User: The target is the D-aminoacyl-tRNA deacylase GEK1 from Arabidopsis thaliana: MVTLIVATTADPASINPAAALLAMPGWTAGPILPPDIKSFSNKQTRVIQHDRSIVKEDDLDLRWEEATGEVVDEVIFLSRHTAVSNRPALTVHPIGVLHLKDGESPPQGGKPGWAALPSTRIGPWFRLLKKMAEAHGLVPEFEITLEATHHGPITNKPTMFLEIGSTEEYWKRQDAAQVMALLMWEGLGLGGSEEVGKWKSETGKRKVLLGIGGGHYAPRHMDIALKDDIWVGHLLSGYSLPMEDPTQTKTTPGENYIGGNWRQSIKAAFEATKASFPGGEILAHLDHKSFKGWQKKAITEFLAEESINVGKPNDFT

The starting binder is a nanobody: EVQLVESGGGLVQPGGSLTLSCAASGFTFSDYALAWYRQAPGKKRELVAGISSGGSTVYMDSVKGRFTISRDNAKNSVYLQMNSLRAEDTAVYYCAATEYTDYSGWTYYDYWGQGTLVTVSS

Backbone model:
């Protein structure tokens, strides 16, 4: 079983970290993935380099299996990040497209209402990235942060994105690319050290964060993710939780209906998180300050109905 | 607590004007993009106007030349000046805020106000 790392030559924030990783010892040329995608191998790690949109090349894990007979265990994407503020950042996040309904076309890949299996490495590698960025002098220039679940491509195995942002000047930064390469080198144990962030279902209770609400950079959830030994699943920001205000649409007294995709979003994110963390204790953490009272009540009731446990920050021990 | 509070909606005759305001709190306003969306009964919510953190603006085609979005970072507020109003502008108008956009310009809004009703009718 192999780890598949995906880069695109169309993006310097993608290809530069891949090139930095490939410059380290132990890489050999691998097979060409149809139609013409180069690959490289080192131990249980495979790097592929295509030339298209990183978010729209679907099913690369299955396509690798078909071409090589090797089963893919997880997928790691290398990409640029953009932000409204244009501040420099190094980011880690799961993927999915939870705000859209069937029949809507997602502009950045994926499929409506879908959450990928989150990589088990998201939490541990976020913490490792923060330490490495600090040690290499990138902080405070670069903000080191999680992002909420968003975009494609479609994958079938545990997935995460590693990103450099937020402008072309910073996408091209070689020191950031080197830190991302060191993260992958150490995190995958390619230099001989123990790898970081592998899930083992036979061990004792392990807390898994399911983030509900808040902004794109998950500020309330990130405080929890910084704690030692906390695993991170999906992070649903406000845009993944469309809720229709009942005061704007109601005409039927006595009905407590709240429309929008928010139930399906929570359910899809929970089920994908559960599938990635067999035997884990999943705790939904609500960013209470991001919700109006009617939203918080509805979400809390739905979580109880679905038997999804709620965790306060102190419950993540 | 994150809050976006719209005001300034009401009943106005065709050809009239309104100014919508949205007061924001609970986040660093200058780091955010703001937008006005609207939703008429039975229709999808649609972007009306947006303003980046740096002040760049976008407008839907049907409101260009009639509507103006602006922001005042000192007051943590975003405004929508609506002139030459038409019956088709009748909707609930929502203020939205985000710190994220993708590289192709697609913008994902995390925070939404409760909305303010604008009715354009004789």
């Amino acid at each position: 079983m192999v780890t598949l790392i995906v880069a695109t030559t169309a993006d310097p924030a993608s290809i530069n970290p891949a090139a930095a990783l490939l410059a380290m010892p132990g890489w050999t040329a691998g097979p060409i993935l149809p139609p013409d995608i180069k690959s490289f191998s080192n131990k249980q790690t495979r790097v592929i380099q295509h030339d298209r949109s990183i978010v729209k090349e679907d099913d690369l894990d299955l396509r690798w299996e078909e071409a090589t007979g090797e089963v893919v265990d997880e997928v790691i994407f290398l990409s640029r990040h953009t932000a409204v503020s244009n501040r420099p950042a190094l980011t880690v996040h799961p993927i999915g497209v939870l705000h859209l309904k069937d029949g809507e076309s997602p502009p950045q890949g994926g499929k409506p209402g879908w959450a990928a299996l989150p990589s088990t490495r998201i939490g541990p590698w976020f913490r490792l990235l923060k330490k490495m960025a600090e040690a290499h002098g990138l902080v405070p220039e670069f903000e080191i942060t999680l992002e909420a679940t968003h975009h494609g491509p479609i994958t079938n195995k545990p997935t995460m994105f590693l990103e450099i942002g937020s402008t072309e000047e910073y996408w091209k930064r070689q020191d950031a690319a080197q830190v991302m390469a060191l993260l992958m080198w150490e995190g995958l144990g390619l230099g001989g050290s123990e790898e970081v962030g592998k899930w083992k279902s036979e061990t004792g209770k392990r807390k898994v964060l399911l983030g509900i609400g808040g902004g794109h950079y998950a500020p309330r959830h990130m405080d929890i993710a910084l704690k030692d030994d906390i695993w991170v699943g999906h992070l649903l920001s406000g845009y993944s939780l469309p809720m229709e205000d009942p005061t704007q649409t109601k005409t039927t007294p006595g009905e407590n209906y709240i429309g929008g995709n928010w139930r399906q979003s929570i359910k899809a994110a929970f089920e994908a998180t559960k599938a990635s963390f067999p035997g884990g204790e999943i705790l939904a953490h609500l960013d209470h300050k991001s919700f109006k009272g009617w939203q918080k009540k509805a979400i809390t009731e739905f979580l109880a109905e679905e038997s999804i446990n709620v965790g306060k920050p102190n419950d993540f021990t | 607590e994150v809050q976006l509070v719209e005001s300034g909606g009401g009943l106005v005759q065709p050809g009239g004007s309104l100014t919508l305001s949205c007061a924001a709190s609970g986040f660093t306003f200058s780091d955010y993009a703001l937008a006005w969306y609207r939703q008429a009964p039975g229709k999808k919510r649609e972007l009306v106007a947006g303003i980046s953190s740096g002040g760049s603006t976008v407008y839907m085609d049907s409101v260009k030349g009639r509507f103006t979005i602006s922001r005042d970072n000192a007051k943590n507020s975003v405004y929508l000046q609506m002139n030459s109003l038409r019956a088709e502008d009748t909707a609930v108008y929502y203020c939205a805020a985000t710190e994220y956009t993708d590289y192709s310009g697609w913008t994902y809004y995390d925070y939404w106000g409760q909305g303010t009703l604008v009715t354009v009718s004789s």

Where does it sit?

Expert: Mostly on target loops, around H81 to R87, H99, P107, Q108, H150 and G214 to Y217, plus strand residue R80 and helical residues such as Y239 and S290. The binder's CDR3 loop supplies most contacts. Numbering is sequential along each chain, not an antibody scheme. All structures and outcomes here are computed, not measured.

User: Each round edits the parent sequence, the best design so far. What do T98V, Y103E and W106Y do?

Expert: Binder T98 grazes target V84, Y103 lies against target R80 with a backbone hydrogen bond to target T82, and W106 rests on target P107. Computed binding is about unchanged, so the parent stays. E103 forms a salt bridge with R80 and Y106 shifts to target H99 and L100, but losses elsewhere, including binder T101's packing on V84, may offset this.

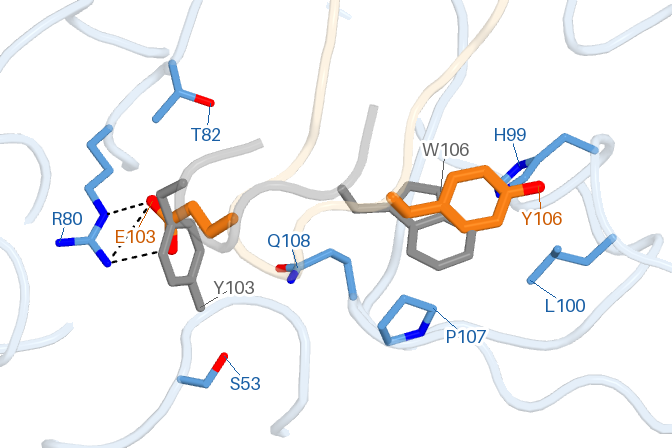
Y103E and W106Y near target R80, T82, H99 and P107, with old side chains gray, new ones orange and target residues blue. Throughout, dashed lines are the polar contacts of just the one model drawn; only those that persist from model to model count as bonds in the text.

User: What about W106Y with Y108W?

Expert: W106 touches target P107, and Y108 meets target H99 and Y239. The predicted effect is neutral, and neither is kept. Y106 holds P107, while the larger W108 adds target L100 and P107. Binder D31 and Y100 lose polar contacts, possibly cancelling the extra packing.

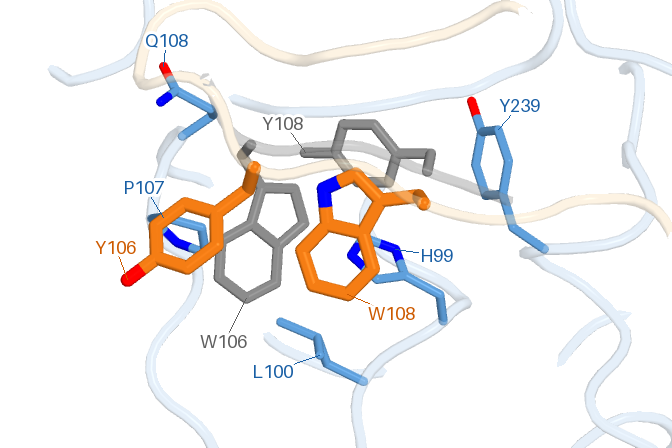
Y108W and W106Y beside target H99, L100, P107 and Y239.

User: And T101M, D102N and Y103E?

Expert: T101 contacts target T82 and V84, D102 hydrogen-bonds to target Q108, and Y103 meets target R80 and T82. Computed binding holds level, so the parent stands. M101 keeps threonine's contacts and E103 pairs with R80, but N102 and binder Y100 each lose a hydrogen bond, which may balance any gain.

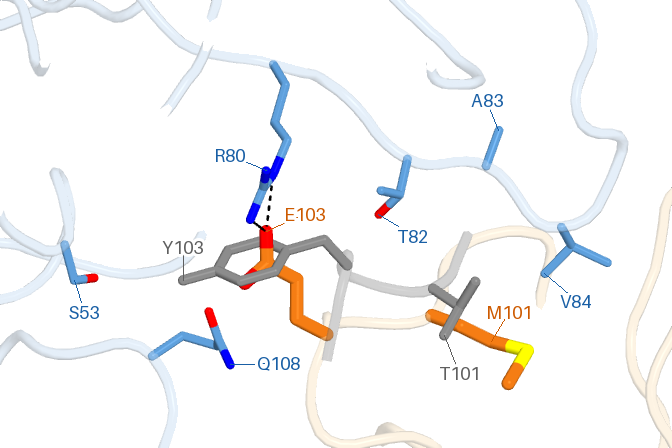
Y103E and T101M near target R80, T82 and V84.

User: What does Y103E do alone?

Expert: It replaces the ring lying on target R80. Computed binding goes up, and this becomes the parent sequence. E103 packs against target R80 and T82 and forms the salt bridge. A negative carboxylate probably suits the positive arginine better than tyrosine does, which suggests the accompanying edits masked its benefit earlier.

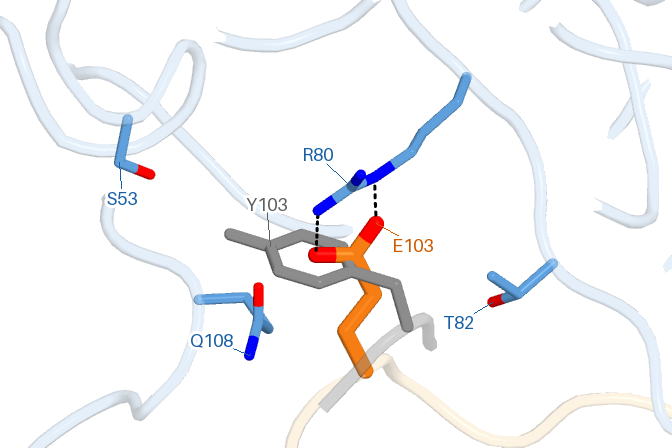
Y103E beside target R80 and T82.

User: How do G50A, T101I and W106Y fare?

Expert: G50, in CDR2, has no steady target partner; T101 touches target T82 and V84, and W106 target P107. The result is a comparable predicted binder and is set aside. A50 makes no lasting contact, I101 keeps the same partners, and Y106 lets go of P107, so the new side chains seem to add little together.

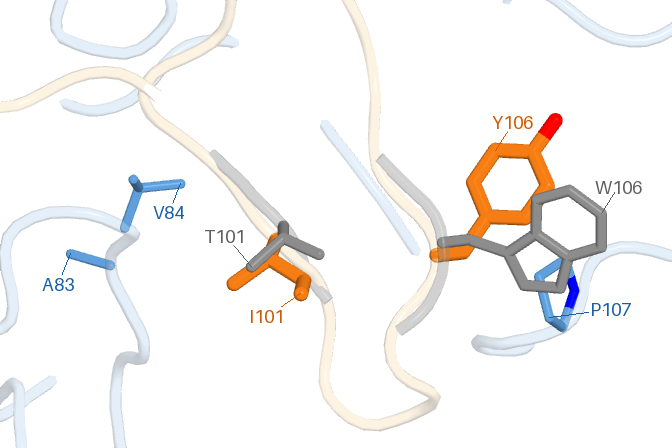
T101I and W106Y with target A83, V84 and P107.

User: What happens with Y32W and Y111T?

Expert: Y32, in CDR1, only brushes target V84. Y111 covers target G214, G215 and S290 and hydrogen-bonds to the G215 backbone. Computed binding goes down sharply, and both edits are dropped. W32 still just brushes V84, whereas T111 loses all steady contact, and binder E99 and E103 lose contacts too. Glycines leave backbone exposed for a flat ring, and threonine is probably too short to reach it, though Y32W may share the blame.

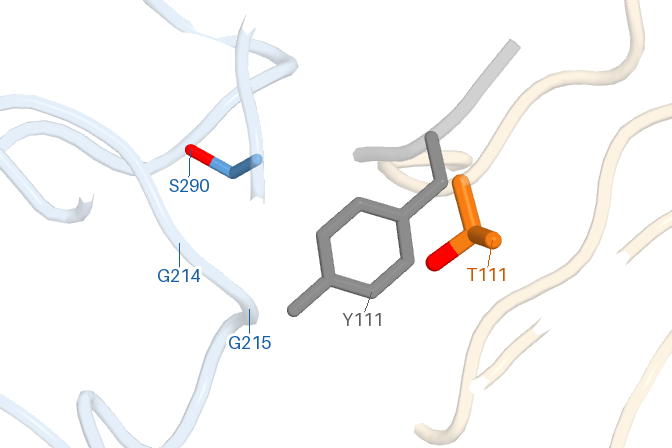
Y111T beside target G214, G215 and S290.

User: And G50V with W106Y?

Expert: G50 lacks a stable contact, and W106 sits on target P107. There is little predicted effect, so the parent stays. V50 finds no partner, while Y106 touches target H99 as well as P107, apparently an even trade for tryptophan.

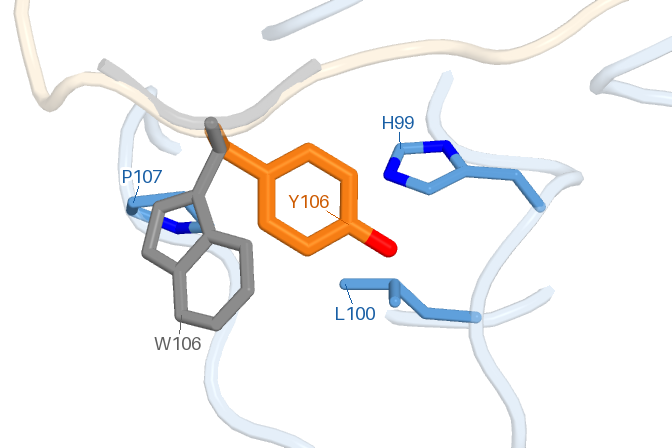
W106Y near target H99, L100 and P107.

User: What about T101V and W106F?

Expert: T101 leans on target V84, its backbone bonded to target T82, and W106 meets target P107. This is a slightly better predicted binder, and both edits join the parent sequence. V101 keeps those contacts and adds target A83, while F106 stays on P107. Swapping a hydroxyl for a methyl plausibly suits the nonpolar A83 and V84, although neither edit is tested alone.

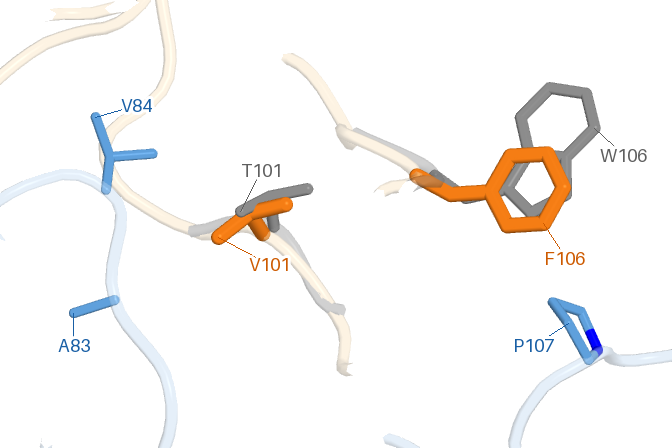
T101V and W106F with target A83, V84 and P107.

User: What follows from T98S and V101I?

Expert: T98 skims target V84, and V101 contacts target T82, A83 and V84. The predicted effect is positive, so both are carried forward. Their partners stay the same, but binder E99 gains contacts with target H216 and Y217, and binder F106 leaves target P107. Isoleucine may fill the patch better while serine lets the loop settle. Credit is uncertain, since I101 brought no gain in an earlier combination.

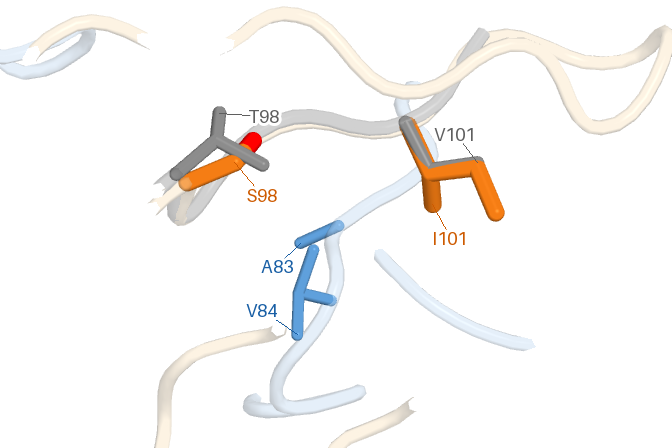
V101I and T98S near target A83 and V84.

User: How about Y100Q, D102S and S104Q?

Expert: Y100 nestles among target H81, H150 and H216, hydrogen-bonding to H150. D102 rests on target Q108, which S104 only grazes. This is a far poorer predicted binder, and the parent stands. The binder cannot be placed reliably, so its new contacts are unknown. Removing the ring from the histidine cluster is a plausible cause, but the three edits cannot be separated.

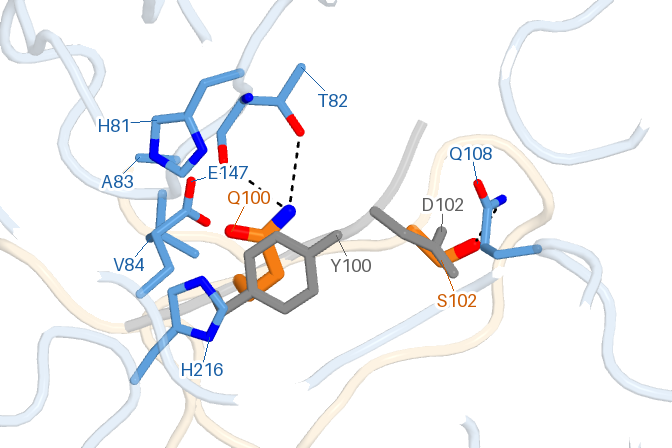
Y100Q and D102S with target H81, Q108, E147 and H216.

User: What do S52N, S98T and F106Y give?

Expert: Neither S52, in CDR2, nor F106 has a steady partner, and S98 brushes target V84. Computed binding goes down slightly, so none is kept. N52 and T98 gain nothing, while Y106 reaches target H99 and P107. Binder I101 loses target A83 and binder Y111 loses packing on target G215, which may outweigh that addition.

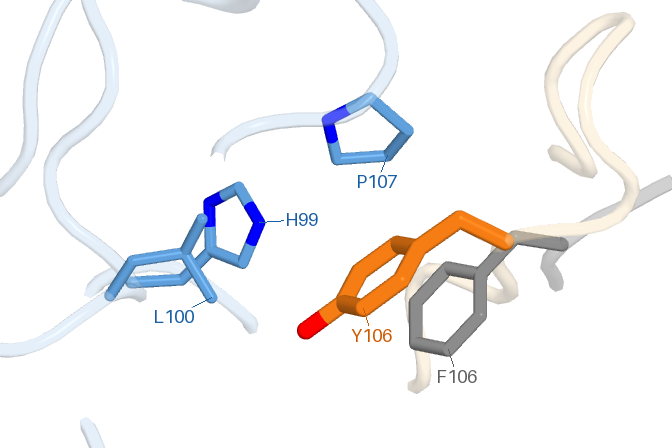
F106Y beside target H99, L100 and P107.

User: And G50A, F106Y and Y109W?

Expert: G50 and F106 make no lasting contact, and Y109 skims target G238 and Y239. The predicted effect is negligible, leaving the parent in place. Y106 picks up target H99, but A50 remains unengaged and W109 still only skims the surface, so its extra bulk probably goes unused.

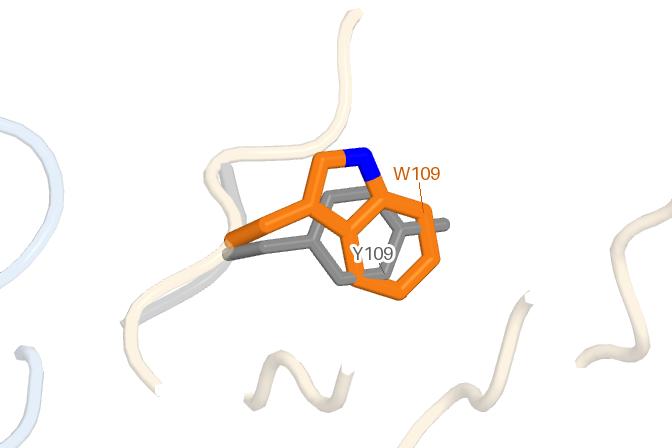
Y109W, with no target residue close enough to be drawn.

User: What about E99H with Y109L?

Expert: E99 lies against target H216 and Y217, hydrogen-bonds to their backbones, and pairs its own backbone with that of target V84. Y109 grazes target G238 and Y239. The predicted effect is negative, and both are discarded. The new histidine keeps the V84 bond and Y217 packing but loses the bonds to H216 and Y217. L109 gains a backbone bond to Y239, while binder Y100 and I101 lose contacts. Glutamate likely accepts backbone hydrogen bonds better here, though Y109L may contribute.

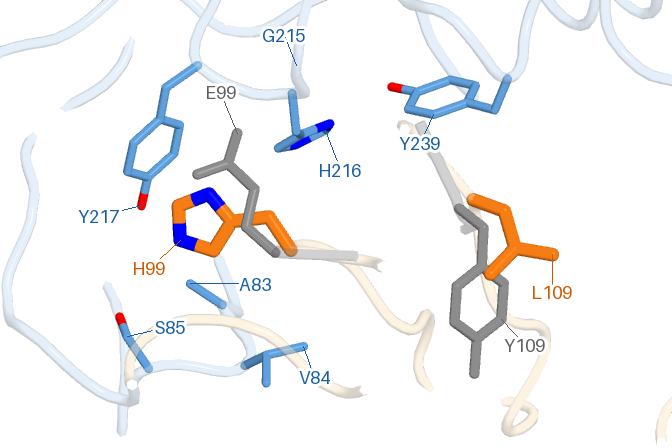
E99H and Y109L near target V84, H216, Y217 and Y239.

User: How do T28D, S98T and F106Y fare?

Expert: T28, in CDR1, and F106 have no steady partners, and S98 lightly touches target V84. Computed binding stays about level, and the parent is retained. D28 and T98 add no contacts. Y106 meets target H99 and P107 and hydrogen-bonds to that histidine, perhaps offset by binder E99 losing its bond to target Y217.

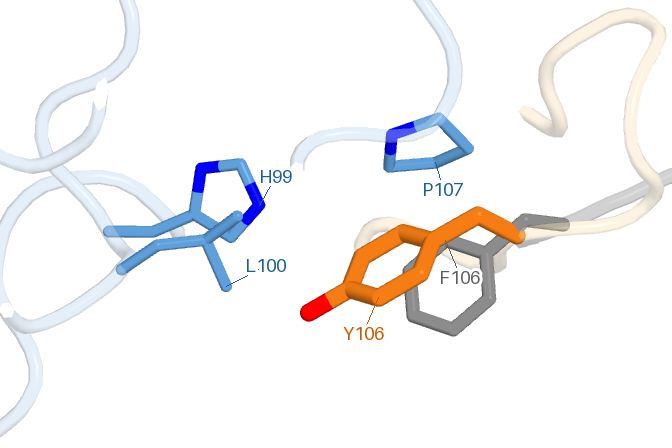
F106Y with target H99, L100 and P107.

User: Which design is best overall?

Expert: The one carrying T98S, T101I, Y103E and W106F: EVQLVESGGGLVQPGGSLTLSCAASGFTFSDYALAWYRQAPGKKRELVAGISSGGSTVYMDSVKGRFTISRDNAKNSVYLQMNSLRAEDTAVYYCAASEYIDESGFTYYDYWGQGTLVTVSS

It is a far better predicted binder than the start, with a confidently modelled interface.

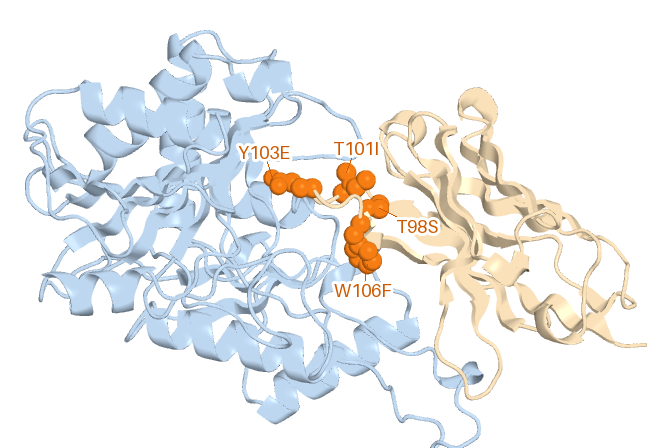
The whole final complex, with the target pale blue, the binder pale orange and side chains that differ from the start as orange spheres.

User: What does this target want from a binder?

Expert: The predictions favor glutamate at binder position 103 facing target R80, the only gain traced to a single edit, and probably a branched nonpolar side chain at 101 against target A83 and V84. They also favor keeping binder E99 bonded to the target's H216 and Y217 backbones, binder Y100 among the target histidines, and binder Y111 over target G214 and G215. Avoid replacing those three, since computed binding falls in each combination that does. Binder D110, never edited, supplies hydrogen bonds to target H216 and S237 to Y239. Extra bulk at binder positions 50, 108 or 109 and aromatic swaps at 106 show no clear predicted benefit of their own, and new contacts there seem worth little when central ones loosen.